Q: What part of the target does this binder cover?

A: Mostly loops, with the ends of a few strands beside them. One side is acidic, rich in aspartate. Next to it lie a glycine-rich loop, exposed tryptophans and an arginine. The target is a DUF3237 domain-containing protein from Williamsia, and the binder is a nanobody. Both the structures and the verdicts on binding come from computation; nothing here has been measured.

Q: These are the two sequences, each numbered straight along its chain.
Target: MQPTPPPLRFVTRLTVHVGEPIDLGVFPTGRRRVVPIVGGTAEGPGLSGTVRAAGADSQTLRAPDVMDLDAHYLLDTDDGAVVEVRNRGVRVAAPDDTAALLRGVPVPPDRIYFRTTPLLSSDHPDWAWLSRRVFVASALRHPDVVEVDVHEVG
Starting binder: QVQLQESGGGLVQAGGSLRLSCAASGTLSRIIMMGWYRQAPGKERELVAGIYASGRIKYADSVKGRFTISRDNAKNTVYLQMNSLKPEDTAVYYCAVRRKDPSDPSRIETYWGQGTQVTVSS

The predicted pose of the binder on its target:
């Protein structure tokens, strides 16, 4: 028996409201900034709730066309649990398109590769299944919102 | 499964009031939300009000201060008191219940009533 391609199951759409980026400047690793997370929602057949106004996305522009993302925040589920999210990934677009995104100017989604591997966990028994699965996501950055479609790798 | 029986819709003059009720029956364990959605012709279904198992209550911005959601746990019934009704509130109102699937912890199921028409005349 050999490994087979795993199916994907849609779990939730995170609509993450973000605040004004805090520019940290240029480092040997690239230009760094921190984007505050100020709220949002989770809506889906596997996970539903709200994004807590606590946390941030630590970003590194390591090349003119590559942004590394490292977001850490909390969800309050509709049944009262807390889910921790650690969401790392990459956003790749041509340098001019990347510069536009940094200014909050919309770029057509087909010009952007934006993919992440969120880790989800909770000590609540009804949500313990989250830390026993692998998740991948596709995302879109809008001026003050990031939409993240989280899929379970089945 | 969950069965939902709605009542209380009808025709009312602008400025008037209606009270919708929705009785839930069947398998009622692990309910995470009970509430009301509405759909006007040519528009998408939108949340009007919800009571969540966390204790949170949410209202659509367009109805805040005018509508009140409440629940009678003994009767497994959720109510929507609609005051100061406007023609813009005209829609089919649907009761909704969301529940974690008892056999699959990764699944949340949504159950819908058949809908009740609310018409607000000017």
């Amino acid at each position: 028996m050999q490994p087979t391609p795993p199916p994907l199951r849609f779990v939730t759409r995170l609509t993450v409201h973000v605040g004004e980026p805090i520019d940290l400047g240029v480092f040997p690793t690239g230009r760094r900034r921190v984007v505050p997370i100020v709220g949002g929602t989770a809506e889906g057949p596997g996970l539903s709730g709200t994004v807590r106004a606590a946390g941030a996305d630590s970003q590194t522009l390591r090349a003119p066309d590559v942004m590394d993302l490292d977001a850490h925040y909390l969800l309050d589920t509709d049944d009262g649990a807390v889910v921790e999210v650690r969401n790392r990934g990459v956003r790749v677009a041509a340098p001019d398109d990347t510069a536009a995104l940094l200014r909050g100017v919309p770029v057509p989604p087909d010009r952007i590769y934006f993919r992440t591997t969120p880790l989800l966990s909770s000590d609540h028994p009804d949500w313990a299944w989250l830390s026993r699965r692998v998740f991948v996501a596709s995302a879109l950055r809008h001026p003050d919102v990031v939409e993240v479609d989280v899929h379970e790798v089945g | 499964q969950v069965q939902l029986q709605e009542s209380g819709g009808g025709l009312v003059q602008a400025g008037g009031s209606l009270r919708l009720s929705c009785a839930a029956s069947g398998t009622l364990s692990r309910i995470i939300m009970m509430g009301w959605y509405r759909q006007a012709p040519g528009k998408e279904r939108e949340l009007v009000a919800g009571i969540y198992a966390s204790g949170r209550i949410k209202y659509a911005d367009s109805v805040k201060g005018r509508f009140t959601i409440s629940r009678d746990n003994a009767k497994n019934t959720v109510y929507l008191q609609m005051n100061s009704l406007k023609p813009e509130d005209t829609a089919v109102y649907y009761c909704a219940v969301r529940r974690k699937d008892p056999s699959d912890p990764s699944r949340i199921e949504t159950y819908w009533g058949q809908g009740t028409q609310v018409t607000v005349s000017s």

A: In the starting model, the binder's CDR1 and CDR2 face the target's D78, D79 and D126. Its CDR3 runs past the target's R9, the G44 to S48 loop, W127 and W129.

Q: The first trial is Y52H. Y52, in CDR2, packs against the target's D78. I was wondering whether you might tell me if this change is predicted to make a weaker binder.

A: Yes, a weaker binder is predicted, so the starting design stays the current lead. H52 still packs on D78 and adds a hydrogen bond to it, but the binder's R98 loses its hydrogen bond to S48. That loss may contribute, though the contacts don't fully explain the result.

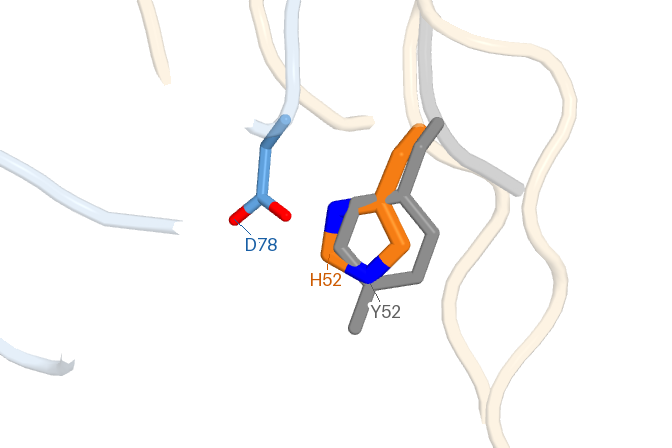
Y52H beside the target's D78, with the old side chain in gray, the new one in orange and the target residue in blue. Throughout, dashed lines are the polar contacts of just the one model drawn; the discussion ignores those that don't recur across predictions.

Q: Next is I31V in CDR1, where I31 has no steady contact with the target. Does the variant retain less predicted affinity than the current lead?

A: No, it is predicted to retain about the same, and the lead doesn't change. V31 makes no steady contact either. Trading one hydrophobic side chain for a slightly smaller one probably matters little at a position the target doesn't touch.

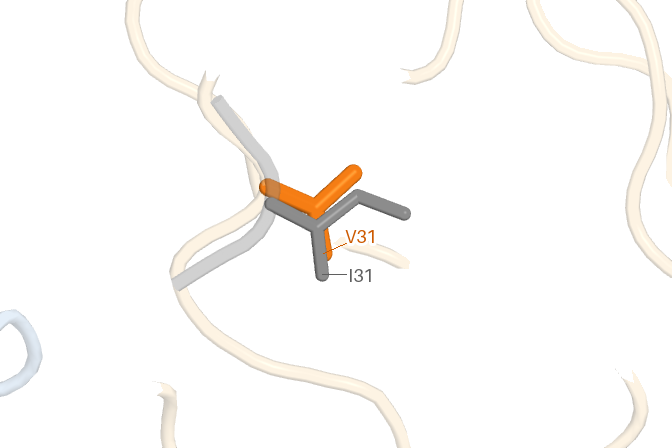
I31V, with no target residue close enough to be drawn.

Q: Now A53G+R98D+R107K. A53, in CDR2, pairs backbone to backbone with D78 and packs on D79. In CDR3, R98 hydrogen-bonds to S48 and to the backbone of G44, while R107 sits near R9, a like charge. Does this leave predicted binding unchanged?

A: No, predicted binding goes down by a large margin, and the lead stands. G53 keeps the backbone pairing but loses the packing. D98 and K107 hold no steady contact, and I108 no longer packs on G46 or L47. A negative charge at 98, near the target's E43, is a likely problem, but the trial can't separate the three replacements.

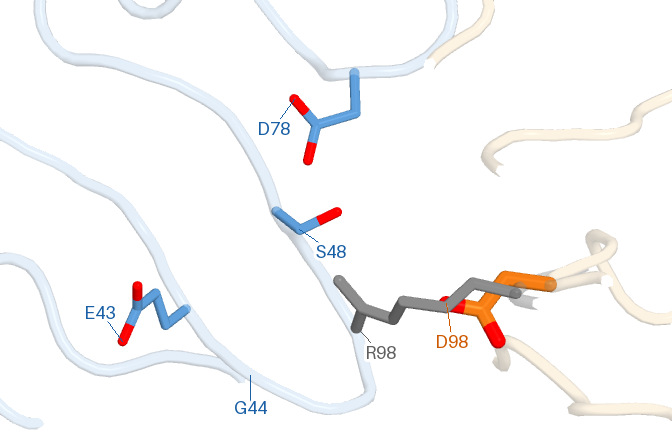
R98D near the target's E43, G44, S48 and D78.

Q: Take S54M+R98I. S54, in CDR2, pairs backbone to backbone with D78, and R98 has the hydrogen bonds just described. How is binding predicted to shift, if at all?

A: It is predicted to shift sharply downward, so neither replacement is kept. The model finds no reliable placement for this variant, so there are no new contacts to read. Both replacements put a hydrophobic side chain where a polar or charged one stood, which may be the trouble, but their shares can't be divided.

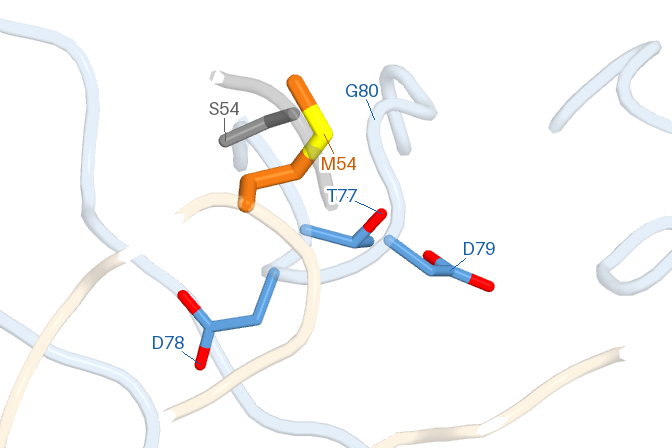
S54M near the target's T77, D78, D79 and G80.

Q: Then R30K in CDR1. R30 forms a salt bridge with D126. Is the variant predicted to be a weaker binder?

A: Not weaker; it is predicted to be stronger, and R30K joins the current lead. K30 keeps the salt bridge and also packs on D126, while I32 gains packing on D78. Lysine preserves the positive charge that this acidic patch appears to favor.

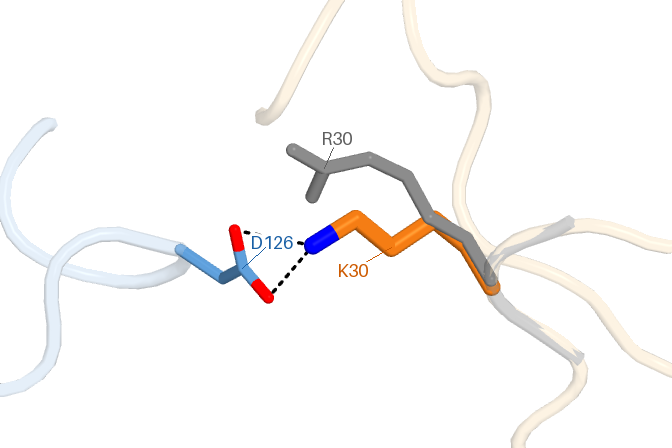
R30K facing the target's D126.

Q: With K30 in place, the next trial is K100R. K100, in CDR3, hydrogen-bonds to the backbone of D126 and packs on D126 and W127. Does the variant retain less predicted affinity than the current lead?

A: Yes, it is predicted to retain less, so K100 stays. R100 keeps those contacts and adds salt bridges to D79 and D126. However, I108 loses its packing on P45, G46 and L47, and that lost hydrophobic contact may outweigh the added charge pairing.

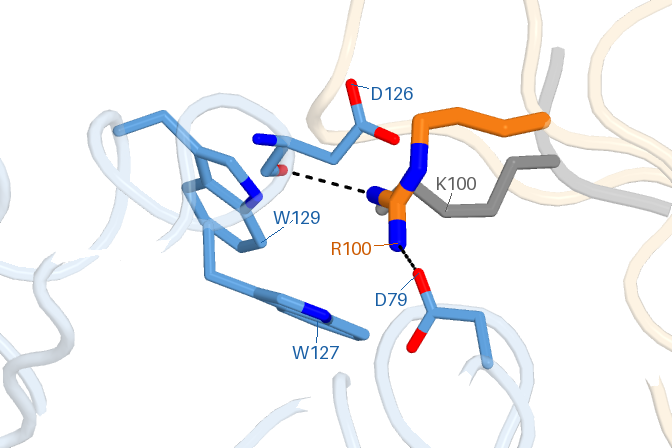
K100R near the target's D79, D126, W127 and W129.

Q: Next is R98S+P105K+S106M, all in CDR3. R98 reaches G44 and S48. P105 packs on W129 and bonds to it through its own backbone. S106 also packs on W129, and hydrogen-bonds to R9. Is predicted binding unchanged?

A: No, it goes down by a large margin, and the lead is untouched. No trustworthy pose emerges, so the contacts can't explain the loss. Serine gives up the charge and reach of R98, one plausible factor among three replacements.

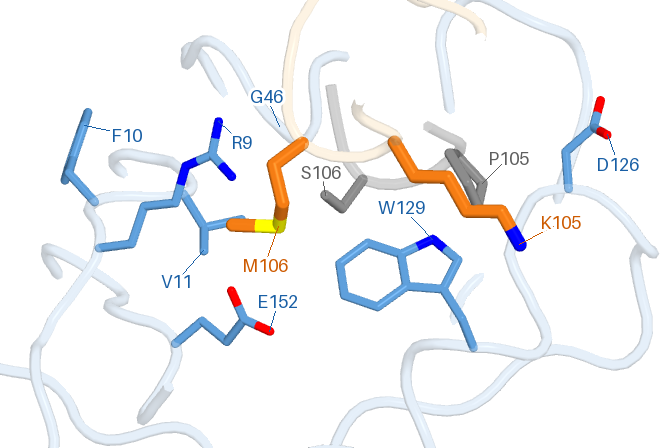
S106M and P105K near target residues including R9, W129 and E152.

Q: What about K30R+A53I+S54I? K30 pairs with D126, A53 packs on D79, and both A53 and S54 pair with D78 through their backbones. How does predicted binding shift?

A: It shifts far downward, and all three replacements are dropped. Again the model gives no dependable pose. Two bulky hydrophobic side chains beside acidic residues are a plausible burden, but the trial doesn't isolate either one.

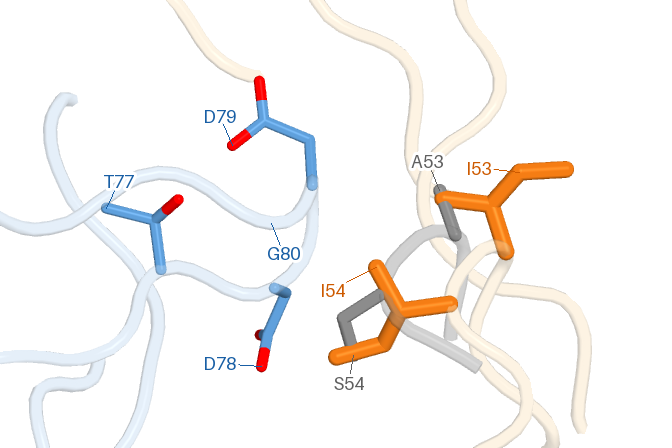
S54I and A53I near the target's T77, D78, D79 and G80.

Q: Here is S106M alone. S106 hydrogen-bonds to R9 through both backbone and side chain, and packs on W129. Is this predicted to be a weaker binder?

A: Yes, a far weaker one is predicted, so S106 remains. M106 packs on R9, V11, W129 and E152, and D104 gains a salt bridge with R9. But the hydrogen bonds at 106 vanish, as do those from R98 to G44 and S48 and from K100 to D126. Extra packing by a larger, nonpolar side chain probably doesn't repay that lost polar bonding.

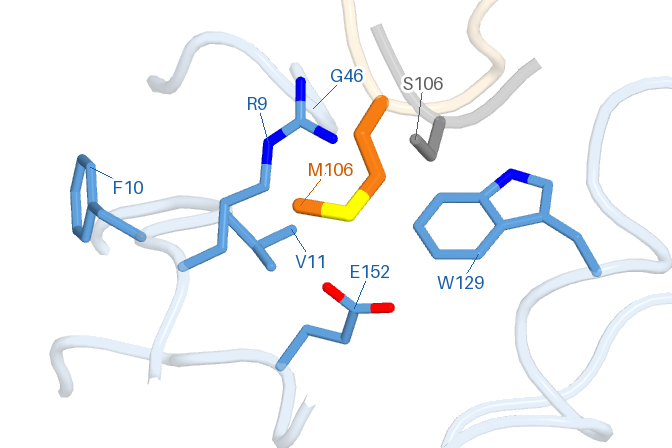
S106M among target residues including R9, V11, W129 and E152.

Q: Then Y52N+I108V. Y52 packs on D78. I108, in CDR3, pairs backbone to backbone with P45 and packs on P45, G46 and L47. Does the variant retain less predicted affinity?

A: Yes, far less is predicted, and the lead keeps Y52 and I108. The predicted pose is too uncertain to give contacts. Both new side chains are smaller, so reduced packing is possible, but neither replacement can be blamed alone.

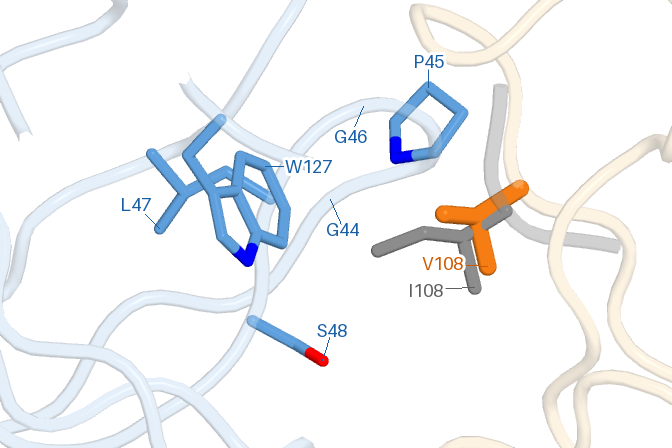
I108V near the target's G44, P45, G46, L47, S48 and W127.

Q: Now R98E+S106D, replacing the partner of G44 and S48 and the partner of R9 and W129. Does predicted binding stay unchanged?

A: No, it falls by a large margin, and the lead holds. No reliable arrangement is predicted. E98 would bring negative charge near E43, a plausible source of repulsion, but the effect of D106 can't be separated from it.

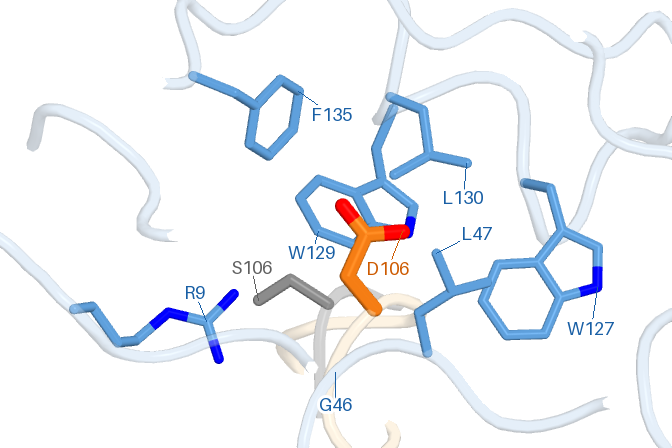
S106D laid onto the earlier design's pose, near target residues including R9, W127 and W129.

Q: Try a milder replacement, R98K, at the residue that bonds to G44 and S48. How is binding predicted to shift?

A: It isn't predicted to shift appreciably, so R98 stays. K98 exchanges those hydrogen bonds for a salt bridge with E43. Keeping a long, positively charged side chain may be why the swap is tolerated.

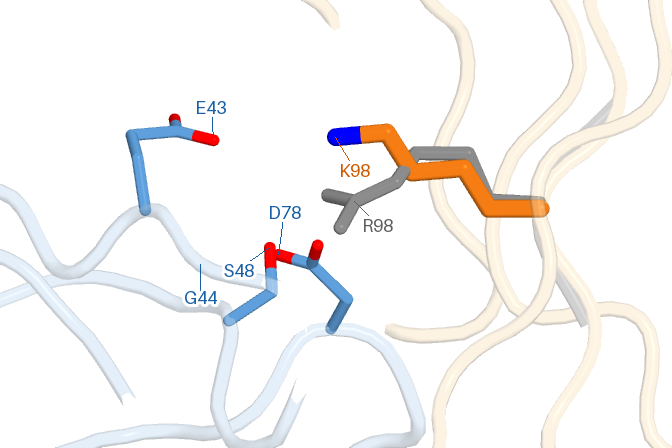
R98K near the target's E43, G44, S48 and D78.

Q: And S54I by itself, where S54 pairs with the backbone of D78? Is a weaker binder predicted?

A: Yes, weaker, so S54 is kept. I54 preserves the backbone pairing and packs on D78 and D79, while K58 gains a salt bridge with E43. The likely drawback is a hydrophobic side chain set against two acidic residues.

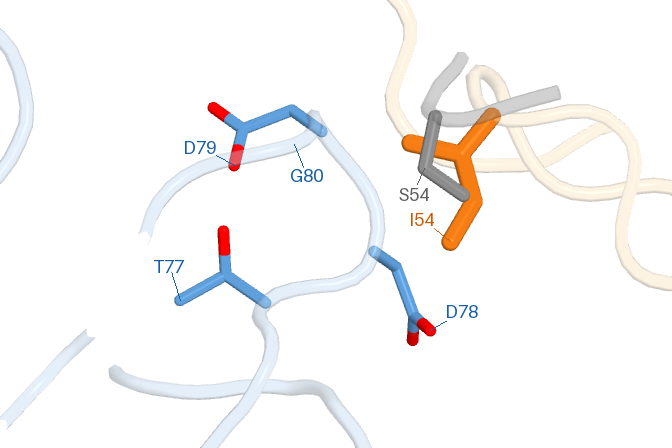
S54I near the target's T77, D78, D79 and G80.

Q: Next, Y52V+K100R. Y52 packs on D78; K100 packs on D126 and W127 and bonds to D126's backbone. Does the pair retain less predicted affinity than the current lead?

A: No, it is predicted to hold more, and both replacements are carried forward with K30. V52 still packs on D78. R100 keeps the old contacts and adds salt bridges to D79 and D126. K58 now pairs with E43 and D78, and R98 also bonds to P45's backbone, although I108 loses its contacts with P45. The added charge pairing may help, but the gain belongs to the pair: K100R alone fared worse, and Y52V hasn't been tried alone.

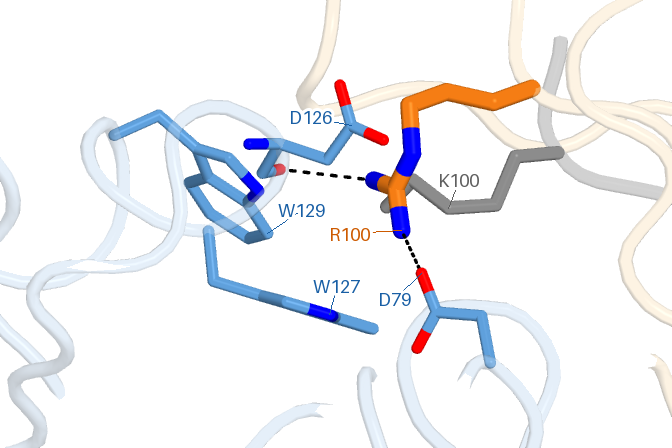
K100R near the target's D79, D126, W127 and W129.

Q: From that lead, consider K30R+R100Q. K30 pairs with D126, and R100 has the salt bridges and packing just described. Is predicted binding unchanged?

A: No, it goes down by a large margin, so K30 and R100 stay. R30 keeps its salt bridge. Q100 still reaches D126 but loses both salt bridges and the packing on W127, even as I108 regains P45. Losing the positive charge at 100 is the likelier cause, though the replacements came together.

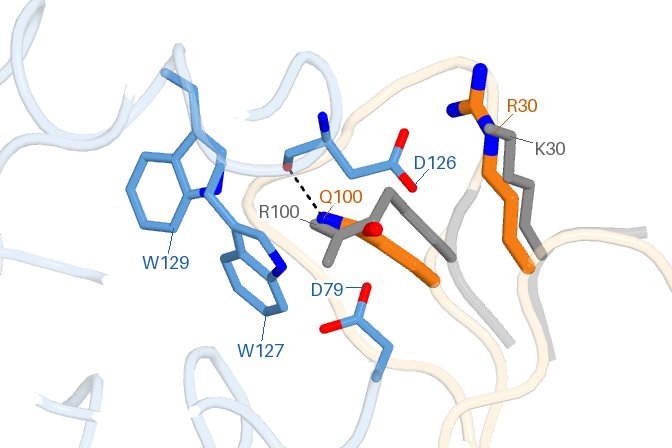
R100Q and K30R near the target's D79, D126, W127 and W129.

Q: Then R98K+I108V. R98 now bonds to S48 and the backbones of G44 and P45, while I108 packs on G46. How does predicted binding shift?

A: It shifts downward, and neither replacement is kept. K98 finds no steady partner, V108 only grazes P45, and I32 loses its packing on D79. The smaller side chain at 108 may contribute, but the trial can't assign the loss.

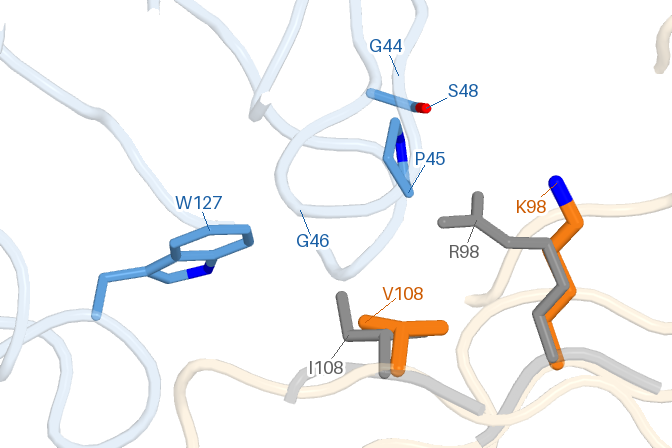
R98K and I108V near the target's G44, P45, G46, S48 and W127.

Q: Now K30R+P102G+I108F. K30 pairs with D126, P102 in CDR3 has no steady contact, and I108 packs on G46. Is this predicted to be a weaker binder?

A: Not weaker; a stronger one is predicted, and all three replacements enter the lead. R30 keeps its salt bridge, and G102 still touches nothing steadily. F108 pairs with P45's backbone and packs on P45, G46, L47 and W127. R98 trades its hydrogen bonds for a salt bridge with E43, D104 pairs with R9, and R107 packs on R9. The larger aromatic side chain plausibly helps, but no trial isolates it.

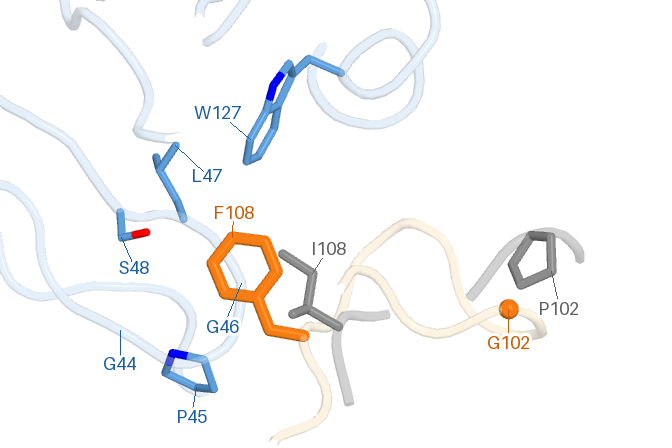
I108F and P102G near target residues including P45, G46, L47 and W127.

Q: Finally for CDR3's far end, S106G+R107P. S106 bonds to R9 and packs on W129. R107 packs on R9 and P45 and bonds to F10's backbone, despite its like charge near R9. Does the variant retain less predicted affinity?

A: Yes, less is predicted, so both replacements are rejected. G106 hardly meets R9, and P107 packs only on P45. D104 loses its salt bridge with R9 but packs on W129; P105's backbone bond moves from W129 to R9, and R98 regains G44. Losing two polar side chains is a plausible cause, without separating their effects.

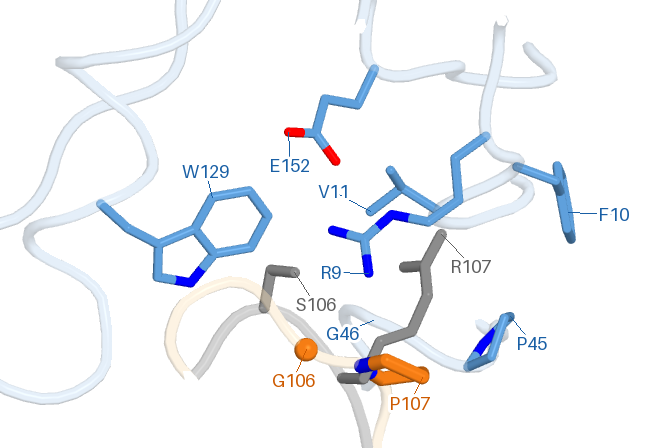
R107P and S106G near target residues including R9, F10, P45 and W129.

Q: Which design is the overall best?

A: The lead from the K30R+P102G+I108F trial, predicted to bind far better than the start. It differs from the start by Y52V, K100R, P102G and I108F, with R30 restored.
Final binder: QVQLQESGGGLVQAGGSLRLSCAASGTLSRIIMMGWYRQAPGKERELVAGIVASGRIKYADSVKGRFTISRDNAKNTVYLQMNSLKPEDTAVYYCAVRRRDGSDPSRFETYWGQGTQVTVSS

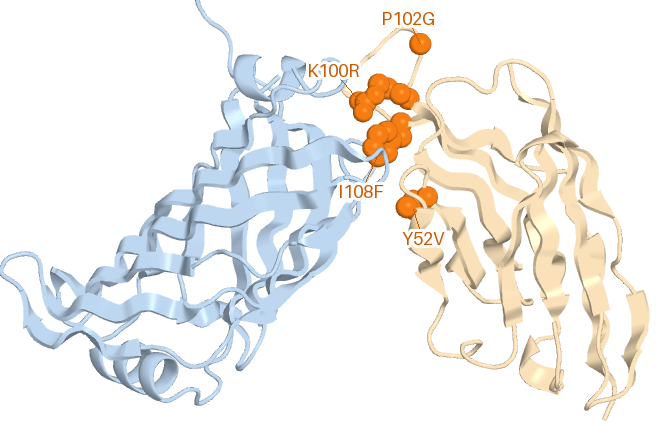
The whole final complex, with the target in pale blue, the binder in pale orange and the side chains that differ from the start as orange spheres.

Q: What, then, does this target want from a binder?

A: The predictions favor positive charge facing the acidic patch: lysine or arginine at 30, and a long positive side chain at 100, where arginine's value seems to depend on its surroundings. At 98, arginine is the safe choice; lysine can match it, while acidic, small or hydrophobic replacements appear only in losing combinations.

Beside D78 and D79, they favor keeping A53 and the small, polar S54. Isoleucine at 54 is unfavorable even alone. At 52, valine works alongside R100, whereas histidine loses alone and asparagine loses in combination.

Near R9 and W129, S106 looks valuable, and methionine there is strongly disfavored. R107 is best retained, though its own contribution isn't isolated. At 108, a large hydrophobic side chain suits the P45 to L47 loop and W127; phenylalanine is in the best design, while valine appears only in losing pairs. Positions 31 and 102 make no steady contact, so they offer less direct leverage. Above all, avoid gaining packing at the expense of the polar and charged contacts around it.